# Mutating a minibinder against zebrafish tRNA 2'-phosphotransferase 1

The binder covered a largely basic surface of tRNA 2'-phosphotransferase 1 from Danio rerio. A helical stretch presented lysines and arginines around a tyrosine and a histidine, and neighbouring loops added more positive charge. All structures and binding effects described here were computed, and none was measured.

Target sequence: MDCETRGRGRRGRGNRNEESRDVRLSKSLSYVLRHGASKMGLQMNSDGFVFVEELLAHQQFRSFSVDDVERVVASNDKQRFKLCKHPEDDRLQIRANQGHSVQVTDLELREISQDDQDYPREAVHGSYMKHWPSIRSQGLSRMNRTHIHLAPGLPGEGRVISGMRQSCDLAVYIDVTKAMSDGIKFFWSENGVLLTPGDAAGILAPCYFSRAQRLKPLPCDIELH

Starting binder, 63 residues: QSEGERMFREEIAEYVKRLIEEYGNEEYPEIAKDMAAYELIDEMEMPKEEGFKLFEELWEEYQ

Folding the sequences together gives this model.
Amino acid sequence: MDCETRGRGRRGRGNRNEESRDVRLSKSLSYVLRHGASKMGLQMNSDGFVFVEELLAHQQFRSFSVDDVERVVASNDKQRFKLCKHPEDDRLQIRANQGHSVQVTDLELREISQDDQDYPREAVHGSYMKHWPSIRSQGLSRMNRTHIHLAPGLPGEGRVISGMRQSCDLAVYIDVTKAMSDGIKFFWSENGVLLTPGDAAGILAPCYFSRAQRLKPLPCDIELH
Amino acid sequence: QSEGERMFREEIAEYVKRLIEEYGNEEYPEIAKDMAAYELIDEMEMPKEEGFKLFEELWEEYQ
Repeated sequence: MDCETRGRGRRGRGNRNEESRDVRLSKSLSYVLRHGASKMGLQMNSDGFVFVEELLAHQQFRSFSVDDVERVVASNDKQRFKLCKHPEDDRLQIRANQGHSVQVTDLELREISQDDQDYPREAVHGSYMKHWPSIRSQGLSRMNRTHIHLAPGLPGEGRVISGMRQSCDLAVYIDVTKAMSDGIKFFWSENGVLLTPGDAAGILAPCYFSRAQRLKPLPCDIELH
Repeated sequence: QSEGERMFREEIAEYVKRLIEEYGNEEYPEIAKDMAAYELIDEMEMPKEEGFKLFEELWEEYQ
């Protein structure tokens, strides 16, 4: 087929097949880079990077090319991946920016200091009301991740929650200043997610909650005690 | 169980059926199953232990 018929590939079945393959690749990359590199026998650097050529040589990725990886990374609306060349040998490497369940000791994160002008004083964690009794009594846990994921404070009206999943019906607000004063560290990921490992047990204790809201059907403050 | 919990569980069950179709014939079935489990957990934002338990139950049921 010549190039004049490529426009037809974006209609109906052709367009859905390309999008489906891109979605599959994105989810497979998330698995490898967050959870499964070791199980698949792939070498991950201490900073979380895997060489793209080694990843694509694995049987799970045989149908995908470097071009597919570059397209998925560039088009990802949440910027889940970082793609760059290794400084010593110029080979292409890829990592997840957040969401790891394995330890990545040298993950590139910018630690937040109270001296920073962009220092966030409050952050919000989206969750579900069925979890509220546990969260209220025991705090937020990093669960299956190396960090607790937070959204930065709300610009403008103060009650607008950016970046939360639409399905969340609970918002837990964190007094970042208080937590940092008690020695809890906070970091920015490359893609602007706020991350904390919590305390030594991996917990943000309830004493750091500034407020909580049930978000549906309409936002309503709920008691912390 | 609340109506919301029932609907959420049904949504998970339908997702697992699609995962079986997508991953069920892969050359490396143990890796493929692990990929399917983590896809469910990530997409539905489930706690790991709860998510793996439910995934295993549904994966076995719909084989």

The binder's second helix made the central contacts. Its Asp34, Glu39 and Asp42 paired with basic target residues, while its Met35 and Tyr38 lay against target Tyr31. Each variant was made from and compared with the parent, meaning the best design up to that point.

## 1. E26M and E45D

Once E26M and E45D were in the sequence, predicted affinity was about unchanged. Binder loop residue 26 gave up its salt bridge to target Arg24, and the shorter acid at 45 switched from target Arg165 to Arg145. New salt bridges elsewhere, to target Lys27 and Lys130, may have offset the loss.

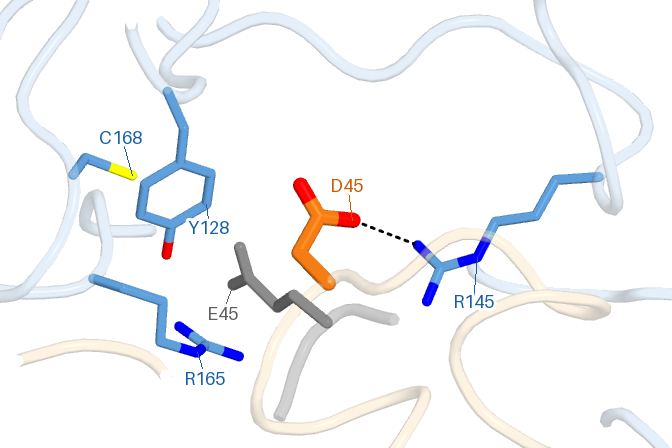
E45D near target Arg145 and Arg165, with the old side chain gray, the new one orange and target residues blue. Only one of the repeated predictions is pictured each time, with dashes for its possible hydrogen bonds; the text goes by what most predictions agree on, which may be fewer bonds.

## 2. E26Q, D34Q and M35I

The variant carrying E26Q, D34Q and M35I underperformed the parent in predicted binding. The glutamines formed hydrogen bonds, but the salt bridges to target Arg24 and Lys39 were gone, as was the one from binder Glu39 to target Lys27. Binder Ile35 kept the methionine's partners, so lost charge pairing seemed the likelier cause.

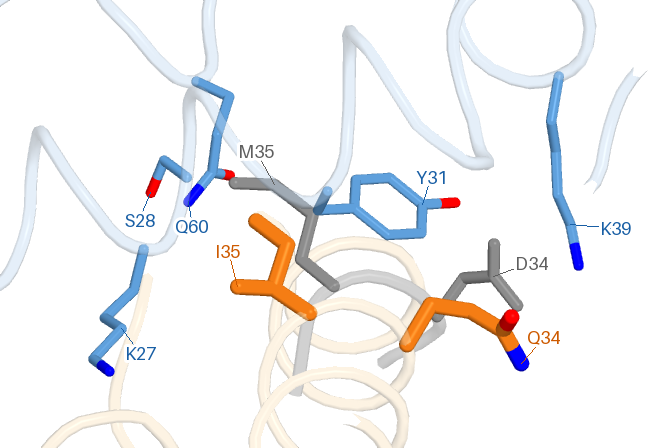
M35I and D34Q with target Ser28, Tyr31, Lys39 and Gln60.

## 3. Y28H and I31S

When Y28H and I31S were introduced, modelled binding weakened. Binder loop residue 28 moved from target Gln59 to Arg62. In the second helix, residue 31 exchanged packing against target Met40 for a hydrogen bond to Gln60. Both side chains became smaller, and the loss of nonpolar contact may have mattered.

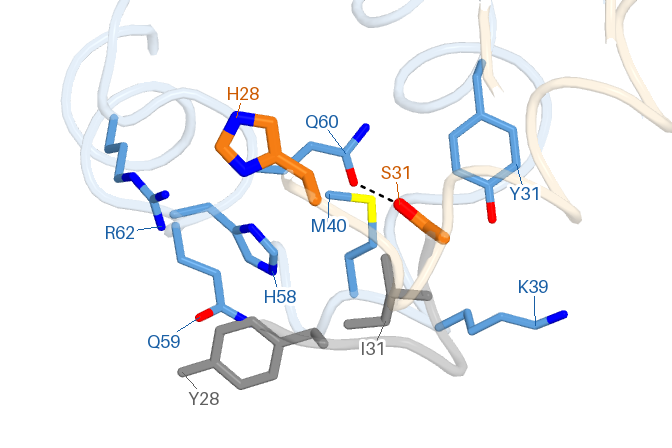
I31S and Y28H with target Met40, Gln59, Gln60 and Arg62.

## 4. Y15E and M35Q

With Y15E and M35Q in place, computed affinity stayed about level. Binder residue 15, in the first helix, lost its hydrogen bond to target Lys27, which paired with binder Glu22 instead. Binder Gln35 retained only target Tyr31 as a partner, suggesting that a flexible, unbranched side chain could serve there even when polar.

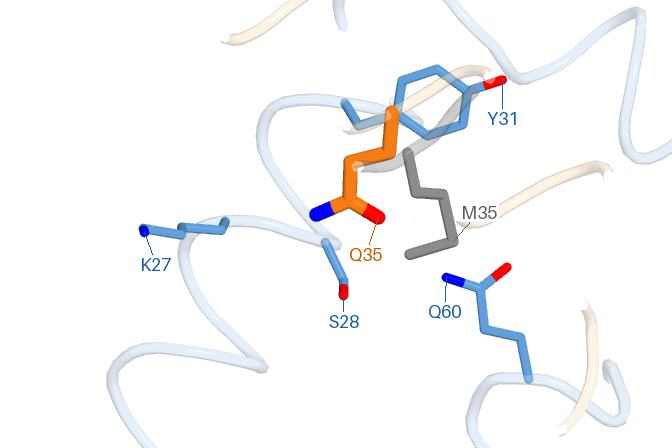
M35Q with target Ser28, Tyr31 and Gln60.

## 5. Y38N and P47F

The binder bearing Y38N and P47F roughly matched the parent in predicted binding. Its Asn38 still rested against target Tyr31 and His35, so an aromatic ring appeared dispensable there. In the loop after the second helix, binder Phe47 reached target Ser141 as well as Met143, without a net benefit.

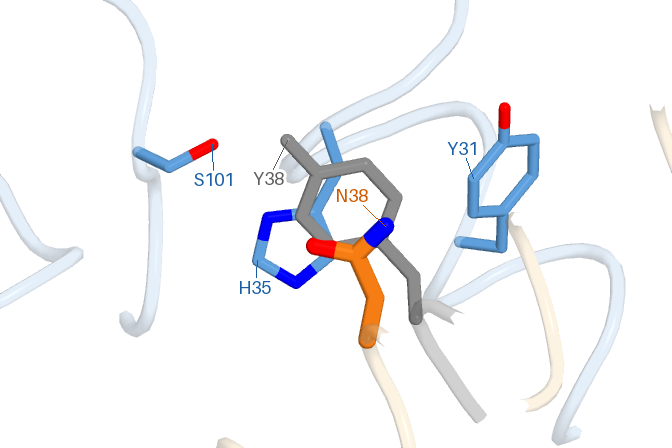
Y38N with target Tyr31 and His35.

## 6. M35Y

Introducing M35Y alone weakened predicted binding. Binder Met35 had fitted among target Ser28, Tyr31 and Gln60, whereas the variant could not be placed reliably on the target. A rigid ring was plausibly too bulky for that space.

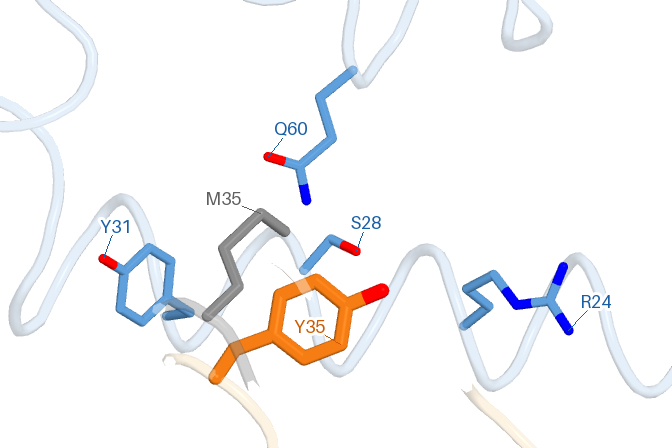
M35Y with target Ser28, Tyr31 and Gln60.

## 7. E27Y, K48Q and E50D

Once E27Y, K48Q and E50D were present, expected affinity was much the same. The binder shifted, and its loop residue Tyr27 lay against target Arg24 and Gln60, hydrogen bonding to the arginine's backbone. In the binder's third helix, Gln48 stayed on target Asn144, but Asp50 lost the salt bridge to target Lys130. Gains and losses may have cancelled.

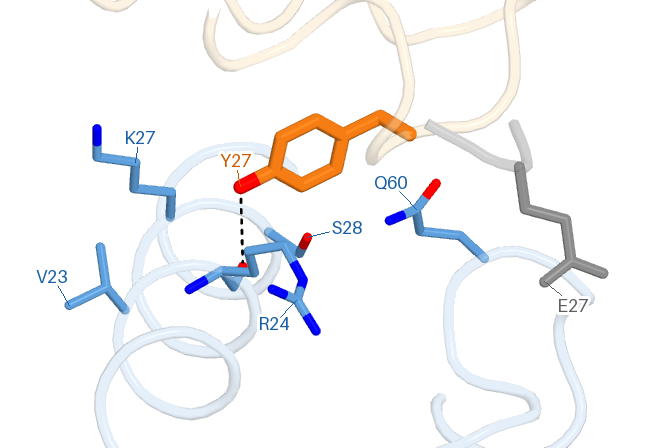
E27Y with target Arg24 and Gln60, the old binder laid onto the new pose.

## 8. D34I

The D34I variant fell short of the parent in modelled binding. Binder Asp34 had made a hydrogen bond to target Tyr31 and a salt bridge to Lys39, and an isoleucine side chain can form neither. No dependable arrangement emerged for the variant, but this single mutation pointed to the value of those polar contacts.

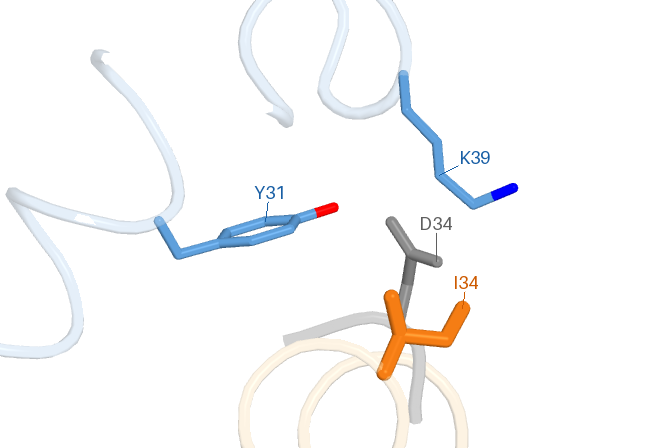
D34I with target Tyr31 and Lys39.

## 9. Y38S, E39Q and P47W

When Y38S, E39Q and P47W entered the parent, predicted binding weakened greatly, and the binder's position became uncertain. The mutations removed a ring from beside target Tyr31 and His35, neutralized the partner of target Lys27, and added bulk near target Met143. Any of these could have contributed.

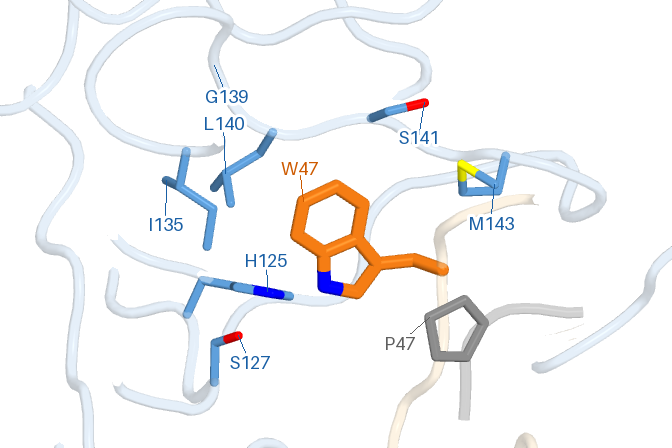
P47W with target Ile135, Ser141 and Met143.

## 10. D34M and D42E

With D34M and D42E in the sequence, computed affinity was lower, and there was no trustworthy complex to inspect. Binder residue 42 kept the charge that had paired with target Arg34 and Arg145, while residue 34 lost the charge facing target Lys39. The D34I result made the latter change the stronger suspect.

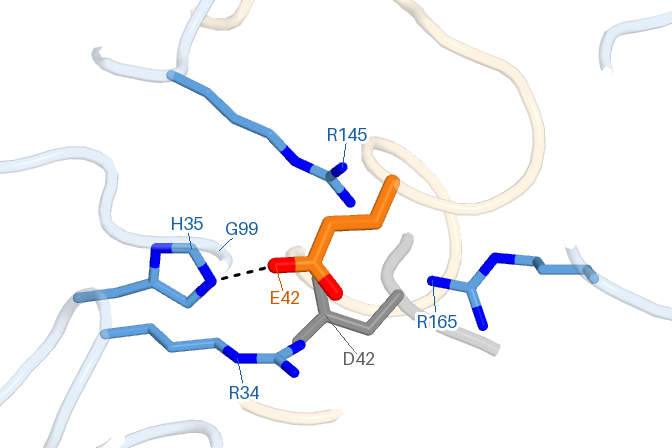
D42E with target Arg34, His35 and Arg145.

## 11. D34L and E50Y

The variant with D34L and E50Y was predicted to bind less well than the parent. Binder Leu34 still touched target Tyr31 and Lys39, but without the hydrogen bond or salt bridge. Binder Tyr50 traded a salt bridge with target Lys130 for a hydrogen bond and packing, and binder Glu39 lost its salt bridge to target Lys27. Packing apparently did not replace charge pairing here.

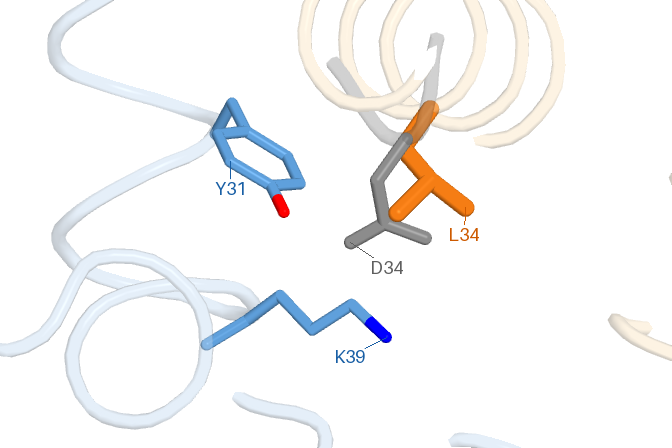
D34L with target Tyr31 and Lys39.

## 12. E39D, D42E and K48R

Introducing E39D, D42E and K48R left modelled binding essentially unchanged. Although the binder shifted, its Asp39 still paired with target Lys27, and its Glu42 held target Arg34 and His35. Binder Arg48 hydrogen bonded to target Asn144 but approached the like charge of Arg145. Keeping both acids may have preserved the interface.

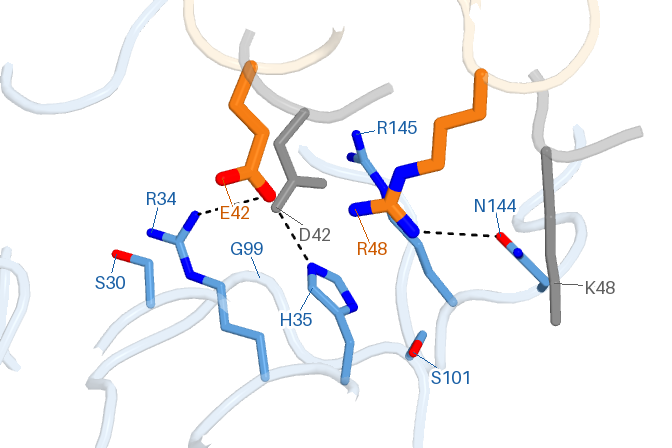
D42E and K48R with target Arg34, His35, Asn144 and Arg145.

## 13. M46H and P47K

Once M46H and P47K were in place, predicted affinity was about the same. The binder settled differently, with its His46 against target His131 and Ile135 and hydrogen bonded to Ser134. Binder residues 47, 48 and 50 lost their hold on target Met143, Asn144 and Lys130, respectively, so the loop region seemed to have exchanged comparable contacts.

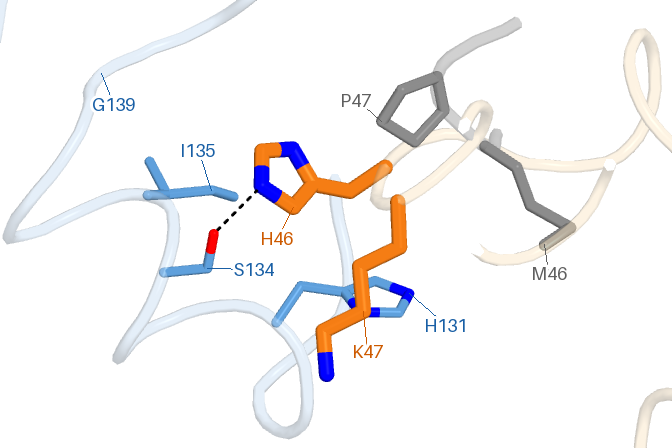
M46H and P47K with target His131, Ser134 and Ile135, the old binder laid onto the new pose.

## 14. D42E, M44F and P47N

The variant carrying D42E, M44F and P47N outperformed the parent in predicted binding and replaced it. Binder Glu42 kept target Arg34 and His35, lost the Arg145 salt bridge, and gained a backbone hydrogen bond with Arg165. Binder residue 44, previously without a steady partner, made a backbone hydrogen bond with target His131, while binder Asn47 only grazed the surface.

Binder Glu45 also gained a hydrogen bond to target His125. The end of the second helix may have seated better against the target, though no single mutation could be credited.

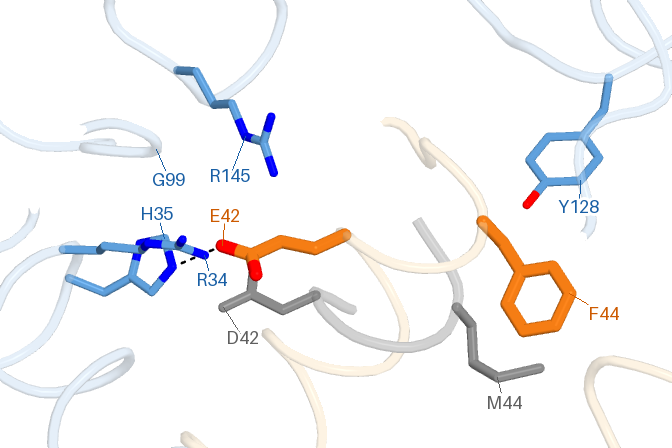
D42E and M44F with target Arg34, His35, Tyr128 and Arg145.

## 15. M46L

When M46L was introduced, modelled binding improved slightly, and the mutation was carried forward. This binder loop residue made the same backbone hydrogen bond with target Asn144 before and after, so the contacts did not explain the gain.

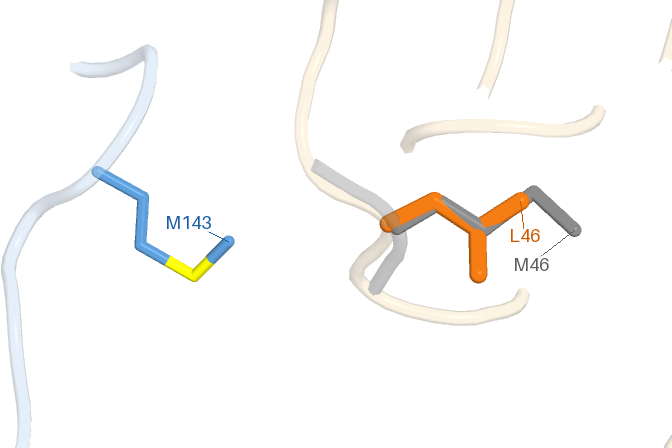
M46L with target Met143.

## 16. Y28D, E45D and K53A

With Y28D, E45D and K53A added, expected affinity was about unchanged. Binder Asp28 largely let go of target Gln59, and binder Asp45 kept its bonds to target Ser127 and His131 but not His125. Binder residue 53 had no lasting contact in either form. New packing against target Tyr128 and Lys39 may have compensated.

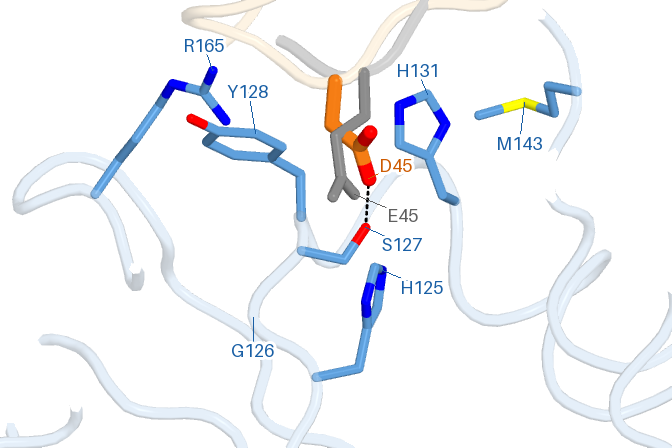
E45D with target His125, Ser127, Tyr128 and His131.

## 17. E43D

The E43D variant was on a par with the parent in computed binding. Near the end of the second helix, binder Asp43 kept the backbone hydrogen bond with target Tyr128 and exchanged a hydrogen bond to Ser167 for a salt bridge to Arg165. Either acid appeared to suit this position.

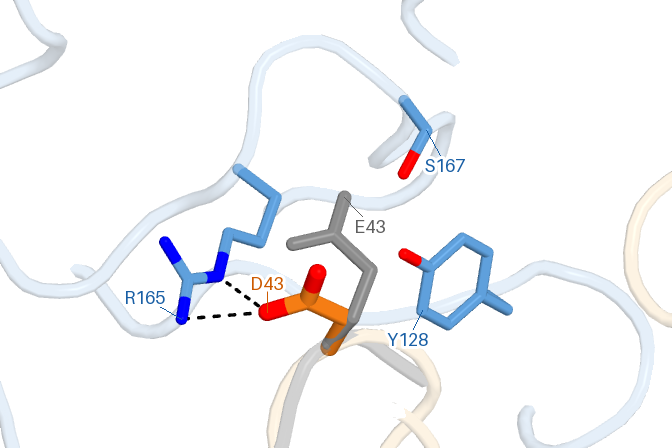
E43D with target Tyr128, Arg165 and Ser167.

## 18. M35F, E43D and E45Q

Introducing M35F, E43D and E45Q weakened predicted binding sharply and left the complex poorly defined. E43D had been tolerated alone, which cast suspicion on the other two. Binder Phe35 put a ring beside target Ser28 and Tyr31, recalling M35Y, while binder Gln45 removed a charge near target His125 and Ser127. Their effects could not be separated.

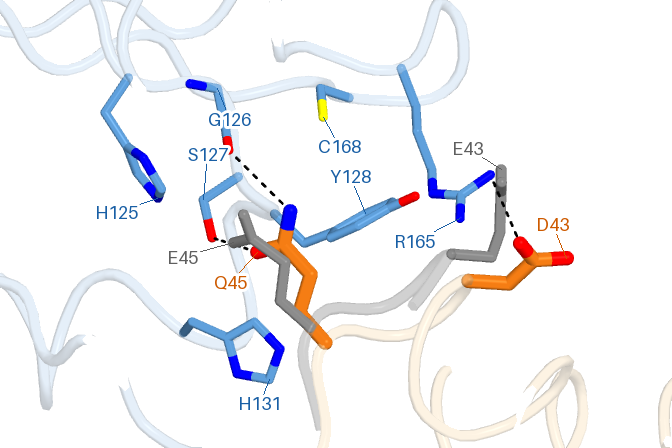
E45Q and E43D with target His125, Ser127, Tyr128 and Arg165.

## 19. G4F and E11L

Once G4F and E11L were in the sequence, predicted affinity was higher, and both were kept. In the first helix, binder Gly4 had lacked a steady contact, whereas Phe4 lay against target Met129 and Arg214. Binder residue 11 only brushed the target before and after. Binder Gln1 and Phe8 gained packing with target Pro133 and His131, respectively. The added nonpolar contact was a plausible cause, although neither mutation was tested alone.

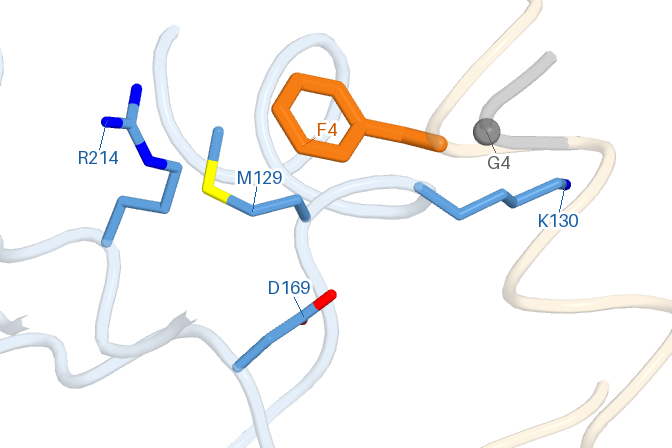
G4F with target Met129 and Arg214.

## The final design and what the target wanted

The best design was variant 19, which carried G4F, E11L, D42E, M44F, M46L and P47N. Its predicted binding was far better than that of the starting binder, and its interface was modelled with moderate confidence.

Final sequence: QSEFERMFRELIAEYVKRLIEEYGNEEYPEIAKDMAAYELIEEFELNKEEGFKLFEELWEEYQ

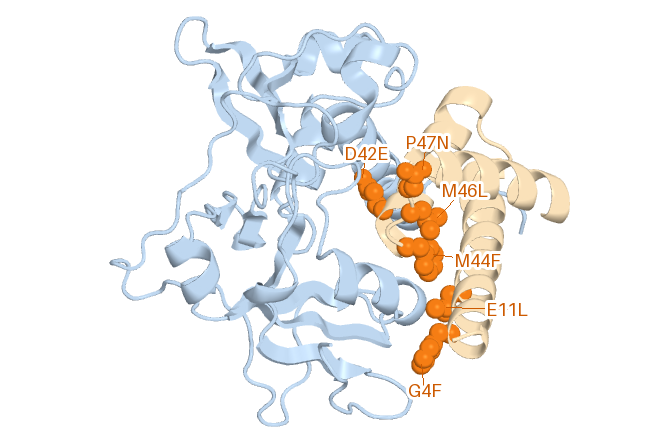
The final complex, with the target pale blue, the binder pale orange and side chains that differ from the start as orange spheres.

The predictions favored an acidic second helix facing the target's basic residues. Binder Asp34, bonded to target Tyr31 and Lys39, was the clearest case: every variant that replaced it fared worse, though only D34I isolated the position. Binder positions 39, 42 and 43, near target Lys27, Arg145 and Arg165, accepted either acid. Beside target Tyr31, binder position 35 suited a flexible side chain such as methionine or glutamine, and position 38 accepted tyrosine or asparagine.

The predictions also favored fuller contact with the target segment from His125 to Pro133. In the final binder, Phe4, Phe8 and Phe44 supplied aromatic packing there, and Glu45 supplied hydrogen bonds. Nearby, leucine was slightly preferred to methionine at binder position 46.

The changes to avoid, on these predictions, were an uncharged residue at binder position 34 and an aromatic ring at 35. Combined mutations gave more tentative warnings against neutralizing binder Glu39 or Glu45, or shrinking binder Tyr28 and Ile31 together.